Substitutions in a nanobody directed at an Xre/MbcA/ParS-like antitoxin domain

Target, an antitoxin Xre/MbcA/ParS-like toxin-binding domain-containing protein from Gammaproteobacteria (possibly a single domain of it): MRRGIVRRVADLALQIEPDRQRVLQWIVYTRLPVRGGKTTFELACNGQGERVLMLLHGLLAQPGQRPAQLPAMP

Starting binder, a 118-residue nanobody: EVQLVESGGGLVQPGGSLTLSCAASGFTVSTLSMAWYRQAPGKKRELVAGIYTDSSLDYMDSVKGRFTISRDNAKNSVYLQMNSLRAEDTAVYYCAALETGYYTRIYWGQGTLVTVSS

Predicted complex (target, then binder):
Amino acid sequence: MRRGIVRRVADLALQIEPDRQRVLQWIVYTRLPVRGGKTTFELACNGQGERVLMLLHGLLAQPGQRPAQLPAMP
Amino acid sequence: EVQLVESGGGLVQPGGSLTLSCAASGFTVSTLSMAWYRQAPGKKRELVAGIYTDSSLDYMDSVKGRFTISRDNAKNSVYLQMNSLRAEDTAVYYCAALETGYYTRIYWGQGTLVTVSS
């Protein structure tokens, strides 16, 4: 179940960042602007991976240009 | 067929309140994670509040304590109670439902405009 959510996150993230290695590094190491700055991996382990899907879908819903970068804490 | 219909938007003075409603059809609101997003002119669409299938809630920091998301299974609806409204809350608000099967899919409503102005 948690493995399924990480794959789904990766599939969406590849629409923004086509380099699979960069997506994997982003999943494991990049703190997100959600709930205390957790990583995708941490959120998925806590059963909260849908929060990452919601974040990405919001970014992908932008009319016109796609986002140039995956989201990160500033 | 999944449909989401938002209502309740309008013009309100700062400090006022509004309740947004999202009537769902084609699924039962308790079976999917649902959320409210907003998009102000020239801004990215951002998650405002979420209610997840495990009943946990999520709010963006700037609305915490002022907005409340809730679900009414009898009316198959999700609500956003917005109190202490500010000018920066002006946006089109969208209801969304997240379907996670083999592929993820998000369903959007048409949006309802909230304008907070003197």

The site centred on the helical stretch from target E50 to L59, flanked by target R8, R35, A61 and Q62. The binder's CDR1 and CDR2 faced target E50, R51, M54 and R35, its CDR3 reached across to target R8, L53 and H57, and its framework covered the surface from target M54 to Q62. Numbering is sequential along each chain and follows no antibody scheme. All structures and binding effects were computed, and experiments might show otherwise. Each candidate carried substitutions in the binder and was compared with its parent, the best design at that point.

(1) S33Y in CDR1 had a negative predicted effect. The serine had donated or accepted a hydrogen bond at target E50, whereas the tyrosine candidate could not be placed reliably on the target. The ring may have been too large for a position suited to a short polar group.

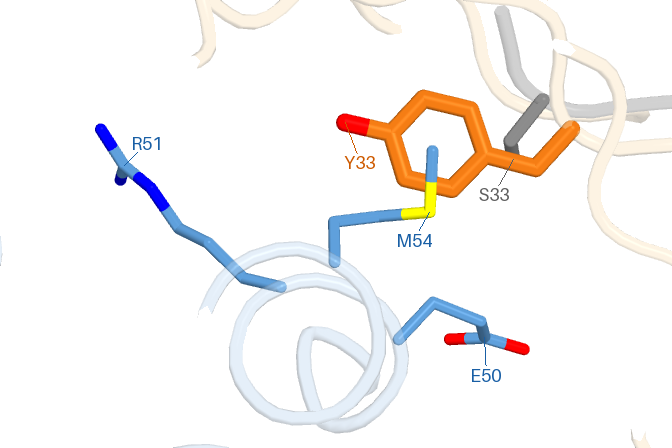
S33Y beside target E50, R51 and M54, with the old side chain in gray, the new one in orange and target residues in blue. Throughout, dashed lines are the polar contacts of just the one model drawn; a bond that most other predictions lack is treated as absent in the text.

(2) For Y52R, D58T and Y102N together, the predicted effect was strongly negative. In the parent, Y52 lay against target E50 and R51, D58 touched target R35 and formed a salt bridge with R51, and Y102 grazed target R8. No dependable complex emerged. Adding a positive charge and removing a negative one near arginines was plausibly unfavorable, although no substitution was isolated.

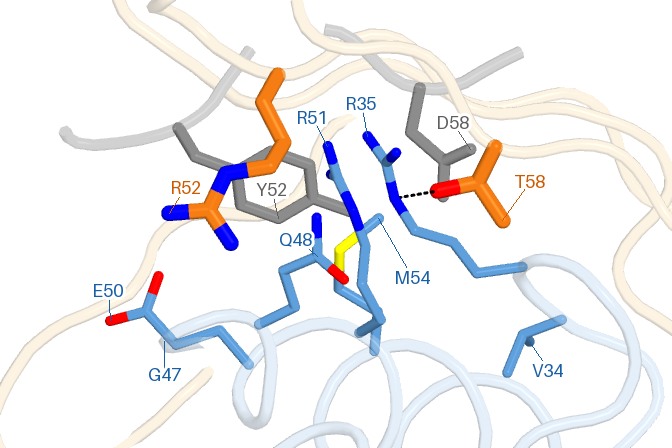
Y52R and D58T with nearby target residues, including R35, E50 and R51.

(3) A35M in CDR1 gave a strongly negative predicted effect. The alanine's methyl group had rested on target M54, and the candidate's binding mode was uncertain. There was probably too little room for a longer side chain, even a hydrophobic one.

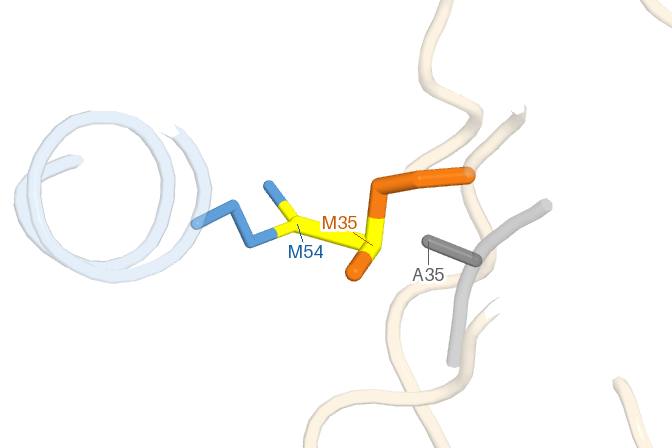
A35M beside target M54.

(4) The predicted effect of S33N was negative. Asparagine can form hydrogen bonds, but no reliable structure showed whether it kept the serine's bond to target E50. Polarity alone appeared insufficient at this position.

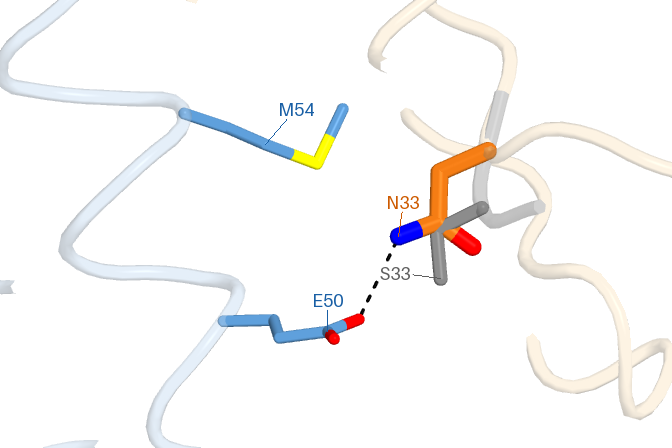
S33N with target E50 and M54.

(5) Combining S33Y, Y102P and T104N had a strongly negative predicted effect. These replaced the serine bonded to target E50, a tyrosine skimming target R8, and a threonine lying against target R8 and L53. The new arrangement was unresolved. S33Y had been unfavorable alone, and proline may also have constrained CDR3, but the contributions could not be separated.

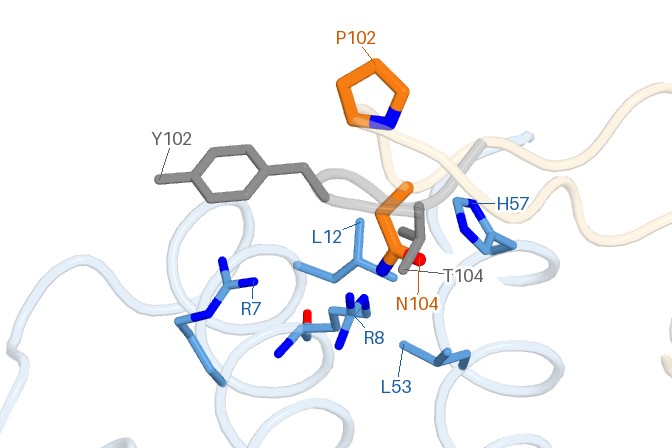
T104N and Y102P, laid onto the parent's pose, near target R8, L12, L53 and H57.

(6) With A35W, Y52E and I106Q, the predicted effect was strongly negative. The parent's A35 had contacted target M54, its Y52 target E50 and R51, and its I106 target H57. The candidate found no convincing placement. Crowding by tryptophan would agree with the result for A35M, though either other substitution could have contributed.

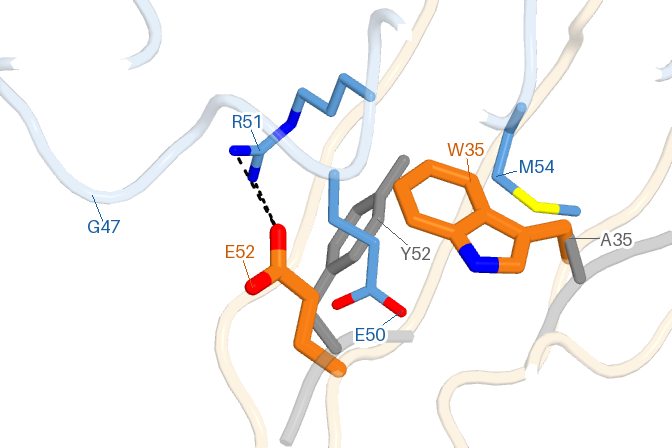
Y52E and A35W with target G47, E50, R51 and M54.

(7) T104D in CDR3 had a positive predicted effect. The threonine's packing against target R8 and L53 gave way to a salt bridge with R8, suggesting that this arginine favored a stronger polar partner. Binder K44, R45 and W108 gained contacts with target L59, G58 and H57, respectively, while binder A35, R45 and Y52 lost those with target M54, Q62 and E50. This candidate became the parent.

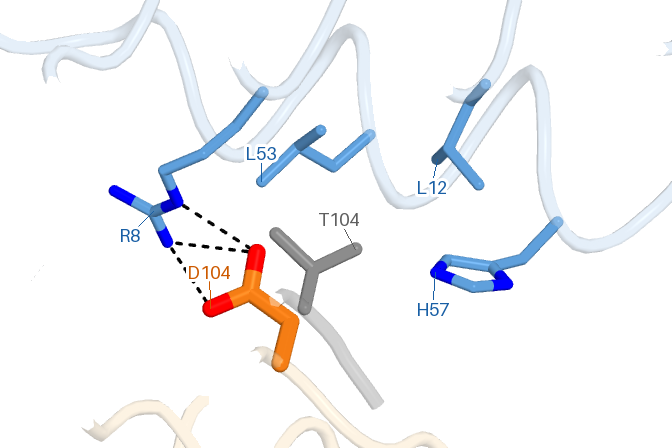
T104D with target R8, L12, L53 and H57.

(8) Y52E, T100W and Y102A produced a negative predicted effect. Binder E52 added a salt bridge with target R51, W100 exchanged a hydrogen bond to target R2 for packing against target E50, L53 and M54, and position 102 stayed peripheral. However, binder S33 lost its bond to target E50, and binder L98 lost contact with target E50 and L53. The new interactions may have displaced more valuable ones.

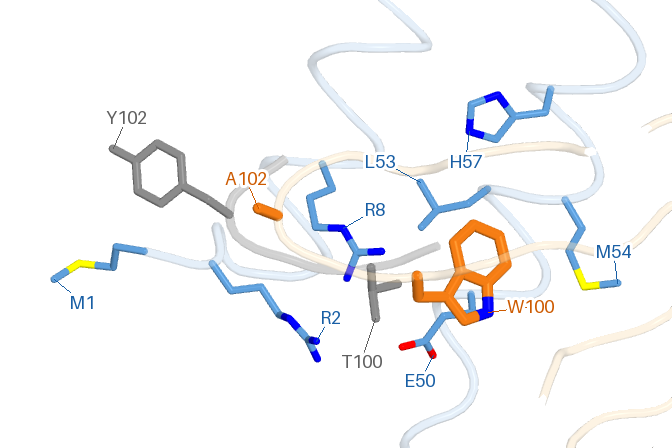
T100W and Y102A among target residues including R2, E50, L53 and M54.

(9) For L57I in CDR2, the predicted effect was positive. Leucine had only brushed target R35, and isoleucine made similarly faint contact with target R35 and R51. Neighboring binder D58 gained packing against target R51, so the β-branched side chain may have helped indirectly by positioning it. The candidate, carrying T104D and L57I, became the parent.

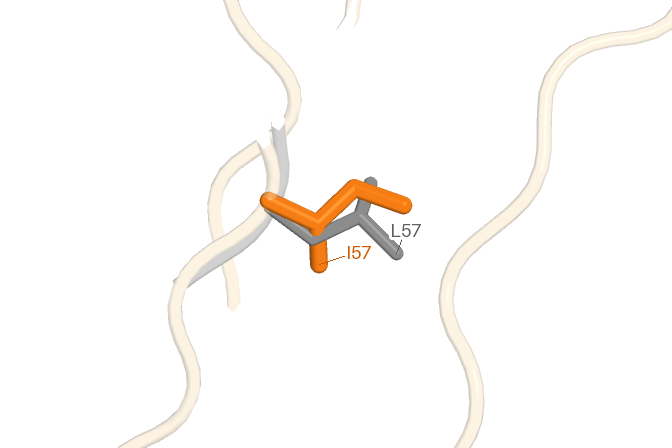
L57I, with no target residue close enough to be drawn.

(10) I106L in CDR3 had a negative predicted effect. Both isomers lay against target H57. Binder W108 gained contact with target G58, but binder Y37, K44 and R45 lost their packing against target M54, L59 and G58, respectively. The altered branching seemed to disturb how the framework sat.

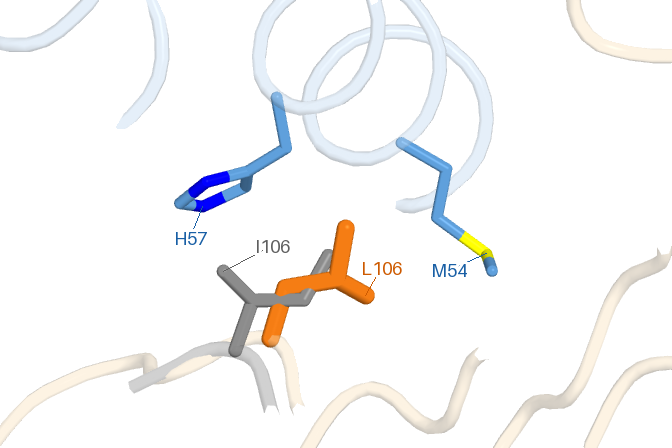
I106L with target M54 and H57.

(11) Y103M in CDR3 was essentially neutral in its predicted effect. The tyrosine had rested against target R3, which methionine scarcely reached, suggesting that this contact contributed little. The parent was retained.

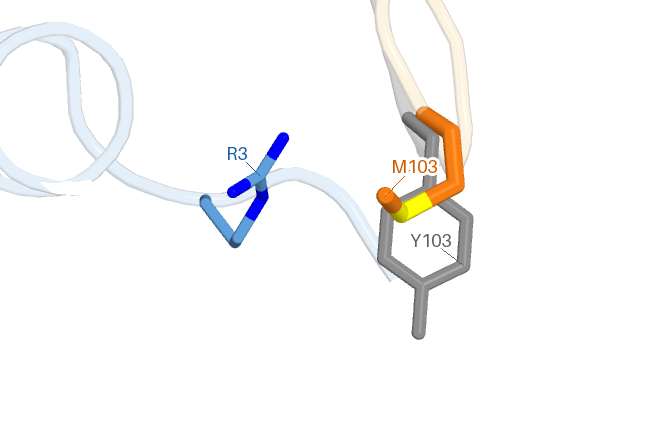
Y103M beside target R3.

(12) The predicted effect of Y52K, S56Q and I106K was strongly negative. Binder Y52 and S56 had engaged target R51 through packing and a hydrogen bond, and binder I106 had met target H57. No trustworthy pose was obtained. Added lysines probably suited this arginine-rich surface poorly, but the individual costs remained unknown.

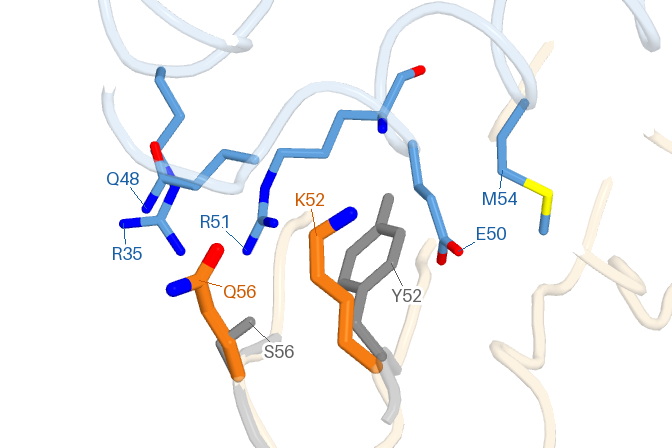
Y52K and S56Q, laid onto the parent's pose, near target R35, E50 and R51.

(13) I106H gave a strongly negative predicted effect. Histidine kept the contact with target H57, and binder W108 again reached target G58, but binder R45 and L47 lost their packing against target G58 and M54, respectively. Together with I106L, this suggested that isoleucine's shape mattered beyond simply touching the target.

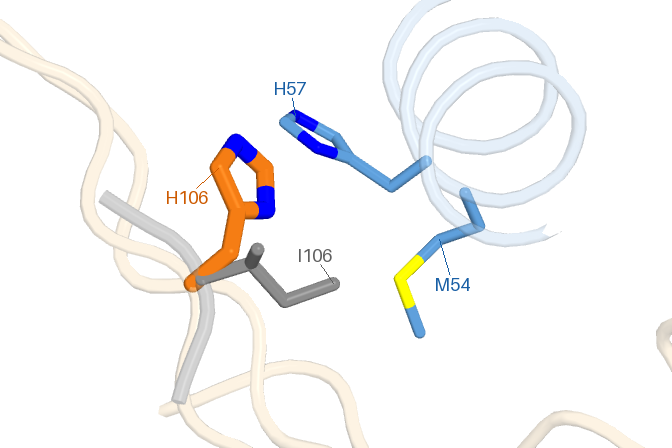
I106H with target M54 and H57.

(14) Together, I57Q, L98R and Y103V had a strongly negative predicted effect. Binder R98 preserved the leucine's contacts with target E50, L53 and M54, reached target H57 and formed a salt bridge with E50, but it also brought positive charge close to target R8. Binder Q57 remained marginal, and V103 made no lasting contact. Repulsion may have outweighed the new salt bridge, although L98R was not examined alone.

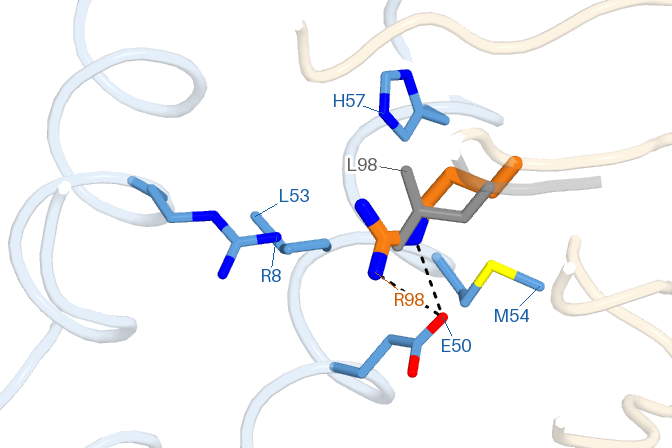
L98R with target R8, E50, L53, M54 and H57.

(15) For S33W, D58L and L98Y, the predicted effect was strongly negative. In the parent, S33 bonded to target E50, D58 formed salt bridges with target R35 and R51, and L98 sat against target E50, L53 and M54. The candidate's orientation was poorly defined. Both added bulk and lost charge pairing were plausible causes.

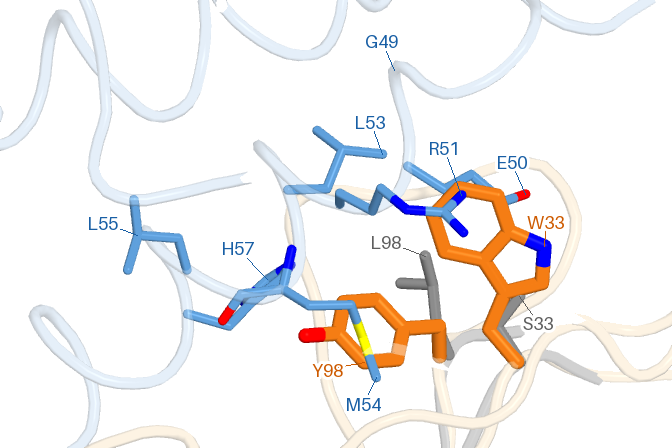
L98Y and S33W, laid onto the parent's pose, near target E50, L53 and M54.

(16) S33Y, Y52W and S56Y yielded a strongly negative predicted effect. Each enlarged a side chain that had contacted target E50 or R51, and no credible complex resulted. This charged patch seemed unable to accommodate so much aromatic bulk.

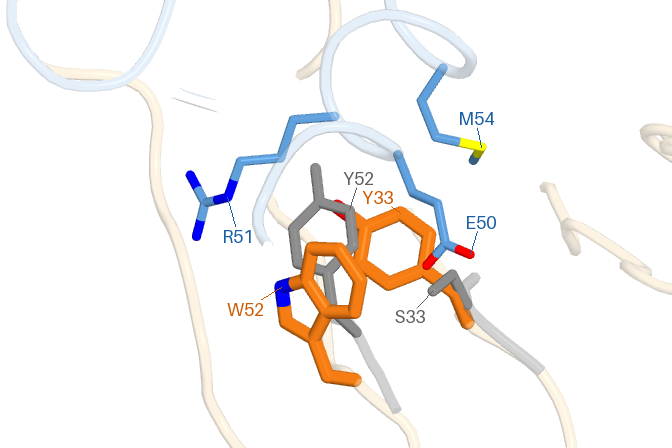
Y52W and S33Y with target E50, R51 and M54.

(17) The predicted effect of S33L was strongly negative. Leucine lay against target E50 and M54 but could not supply the serine's hydrogen bond, and binder L98 lost contact with target E50. With the tyrosine and asparagine results, this implied that position 33 needed to be both small and polar.

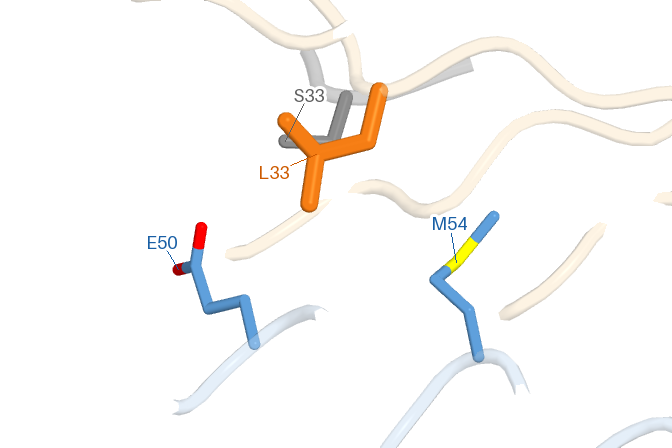
S33L with target E50 and M54.

(18) G101D, Y102D and D104N in CDR3 had a positive predicted effect. Binder positions 101 and 102 had only skimmed the target's N-terminus. Now D101 bonded through its backbone to target R8, and D102 lay against target R3 and hydrogen-bonded to its backbone. Binder N104 replaced the salt bridge with hydrogen bonds to the side chain and backbone of target R8, contacted target L12, and bonded through its own backbone to target H57. Binder A35 and Y52 also gained packing on the central helix. The aspartates may have supplied negative charge while asparagine supplied hydrogen bonds, but none could be credited alone. All three were kept.

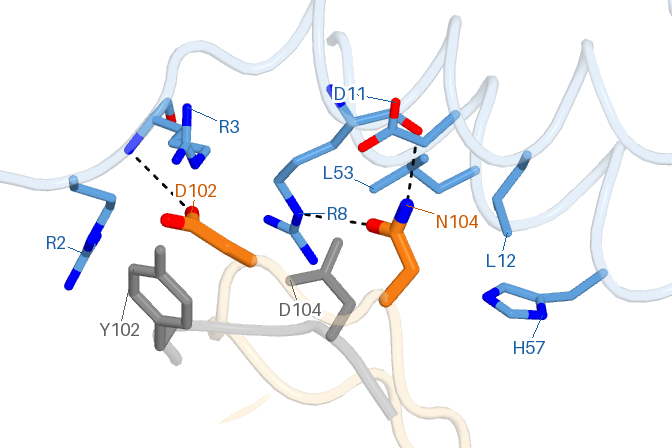
D104N and Y102D among target residues including R3, R8, L12 and H57.

Candidate 18 was the best design overall. It differed from the start by L57I, G101D, Y102D and T104N, with a strongly positive combined predicted effect and a confidently modelled interface.

Final sequence: EVQLVESGGGLVQPGGSLTLSCAASGFTVSTLSMAWYRQAPGKKRELVAGIYTDSSIDYMDSVKGRFTISRDNAKNSVYLQMNSLRAEDTAVYYCAALETDDYNRIYWGQGTLVTVSS

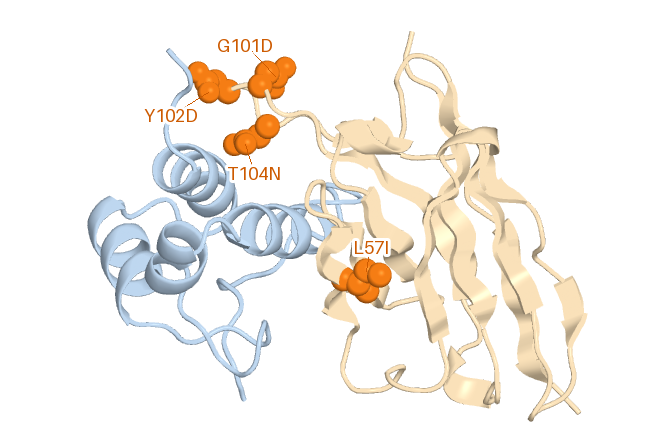
The whole final complex, with the target in pale blue, the binder in pale orange and side chains that differ from the start as orange spheres.

The predictions favored a binder that fitted closely around target M54, using a small A35, hydrophobic L47 and L98, and aromatic Y37 and Y52. They favored serine at binder position 33 for target E50, and isoleucine at 106 against target H57, with framework K44, R45 and W108 covering the end of the helix. The surrounding arginines were best met by acidic or hydrogen-bonding groups: binder S56 and D58 at target R51, D58 also at target R35 with isoleucine beside it, and binder D101, D102 and N104 toward target R3 and R8. The predictions argued against enlarging binder positions 33 or 35 and against reshaping 106. On the weaker evidence of combined substitutions, they also disfavored removing binder D58 or adding positive charge near the target's arginines.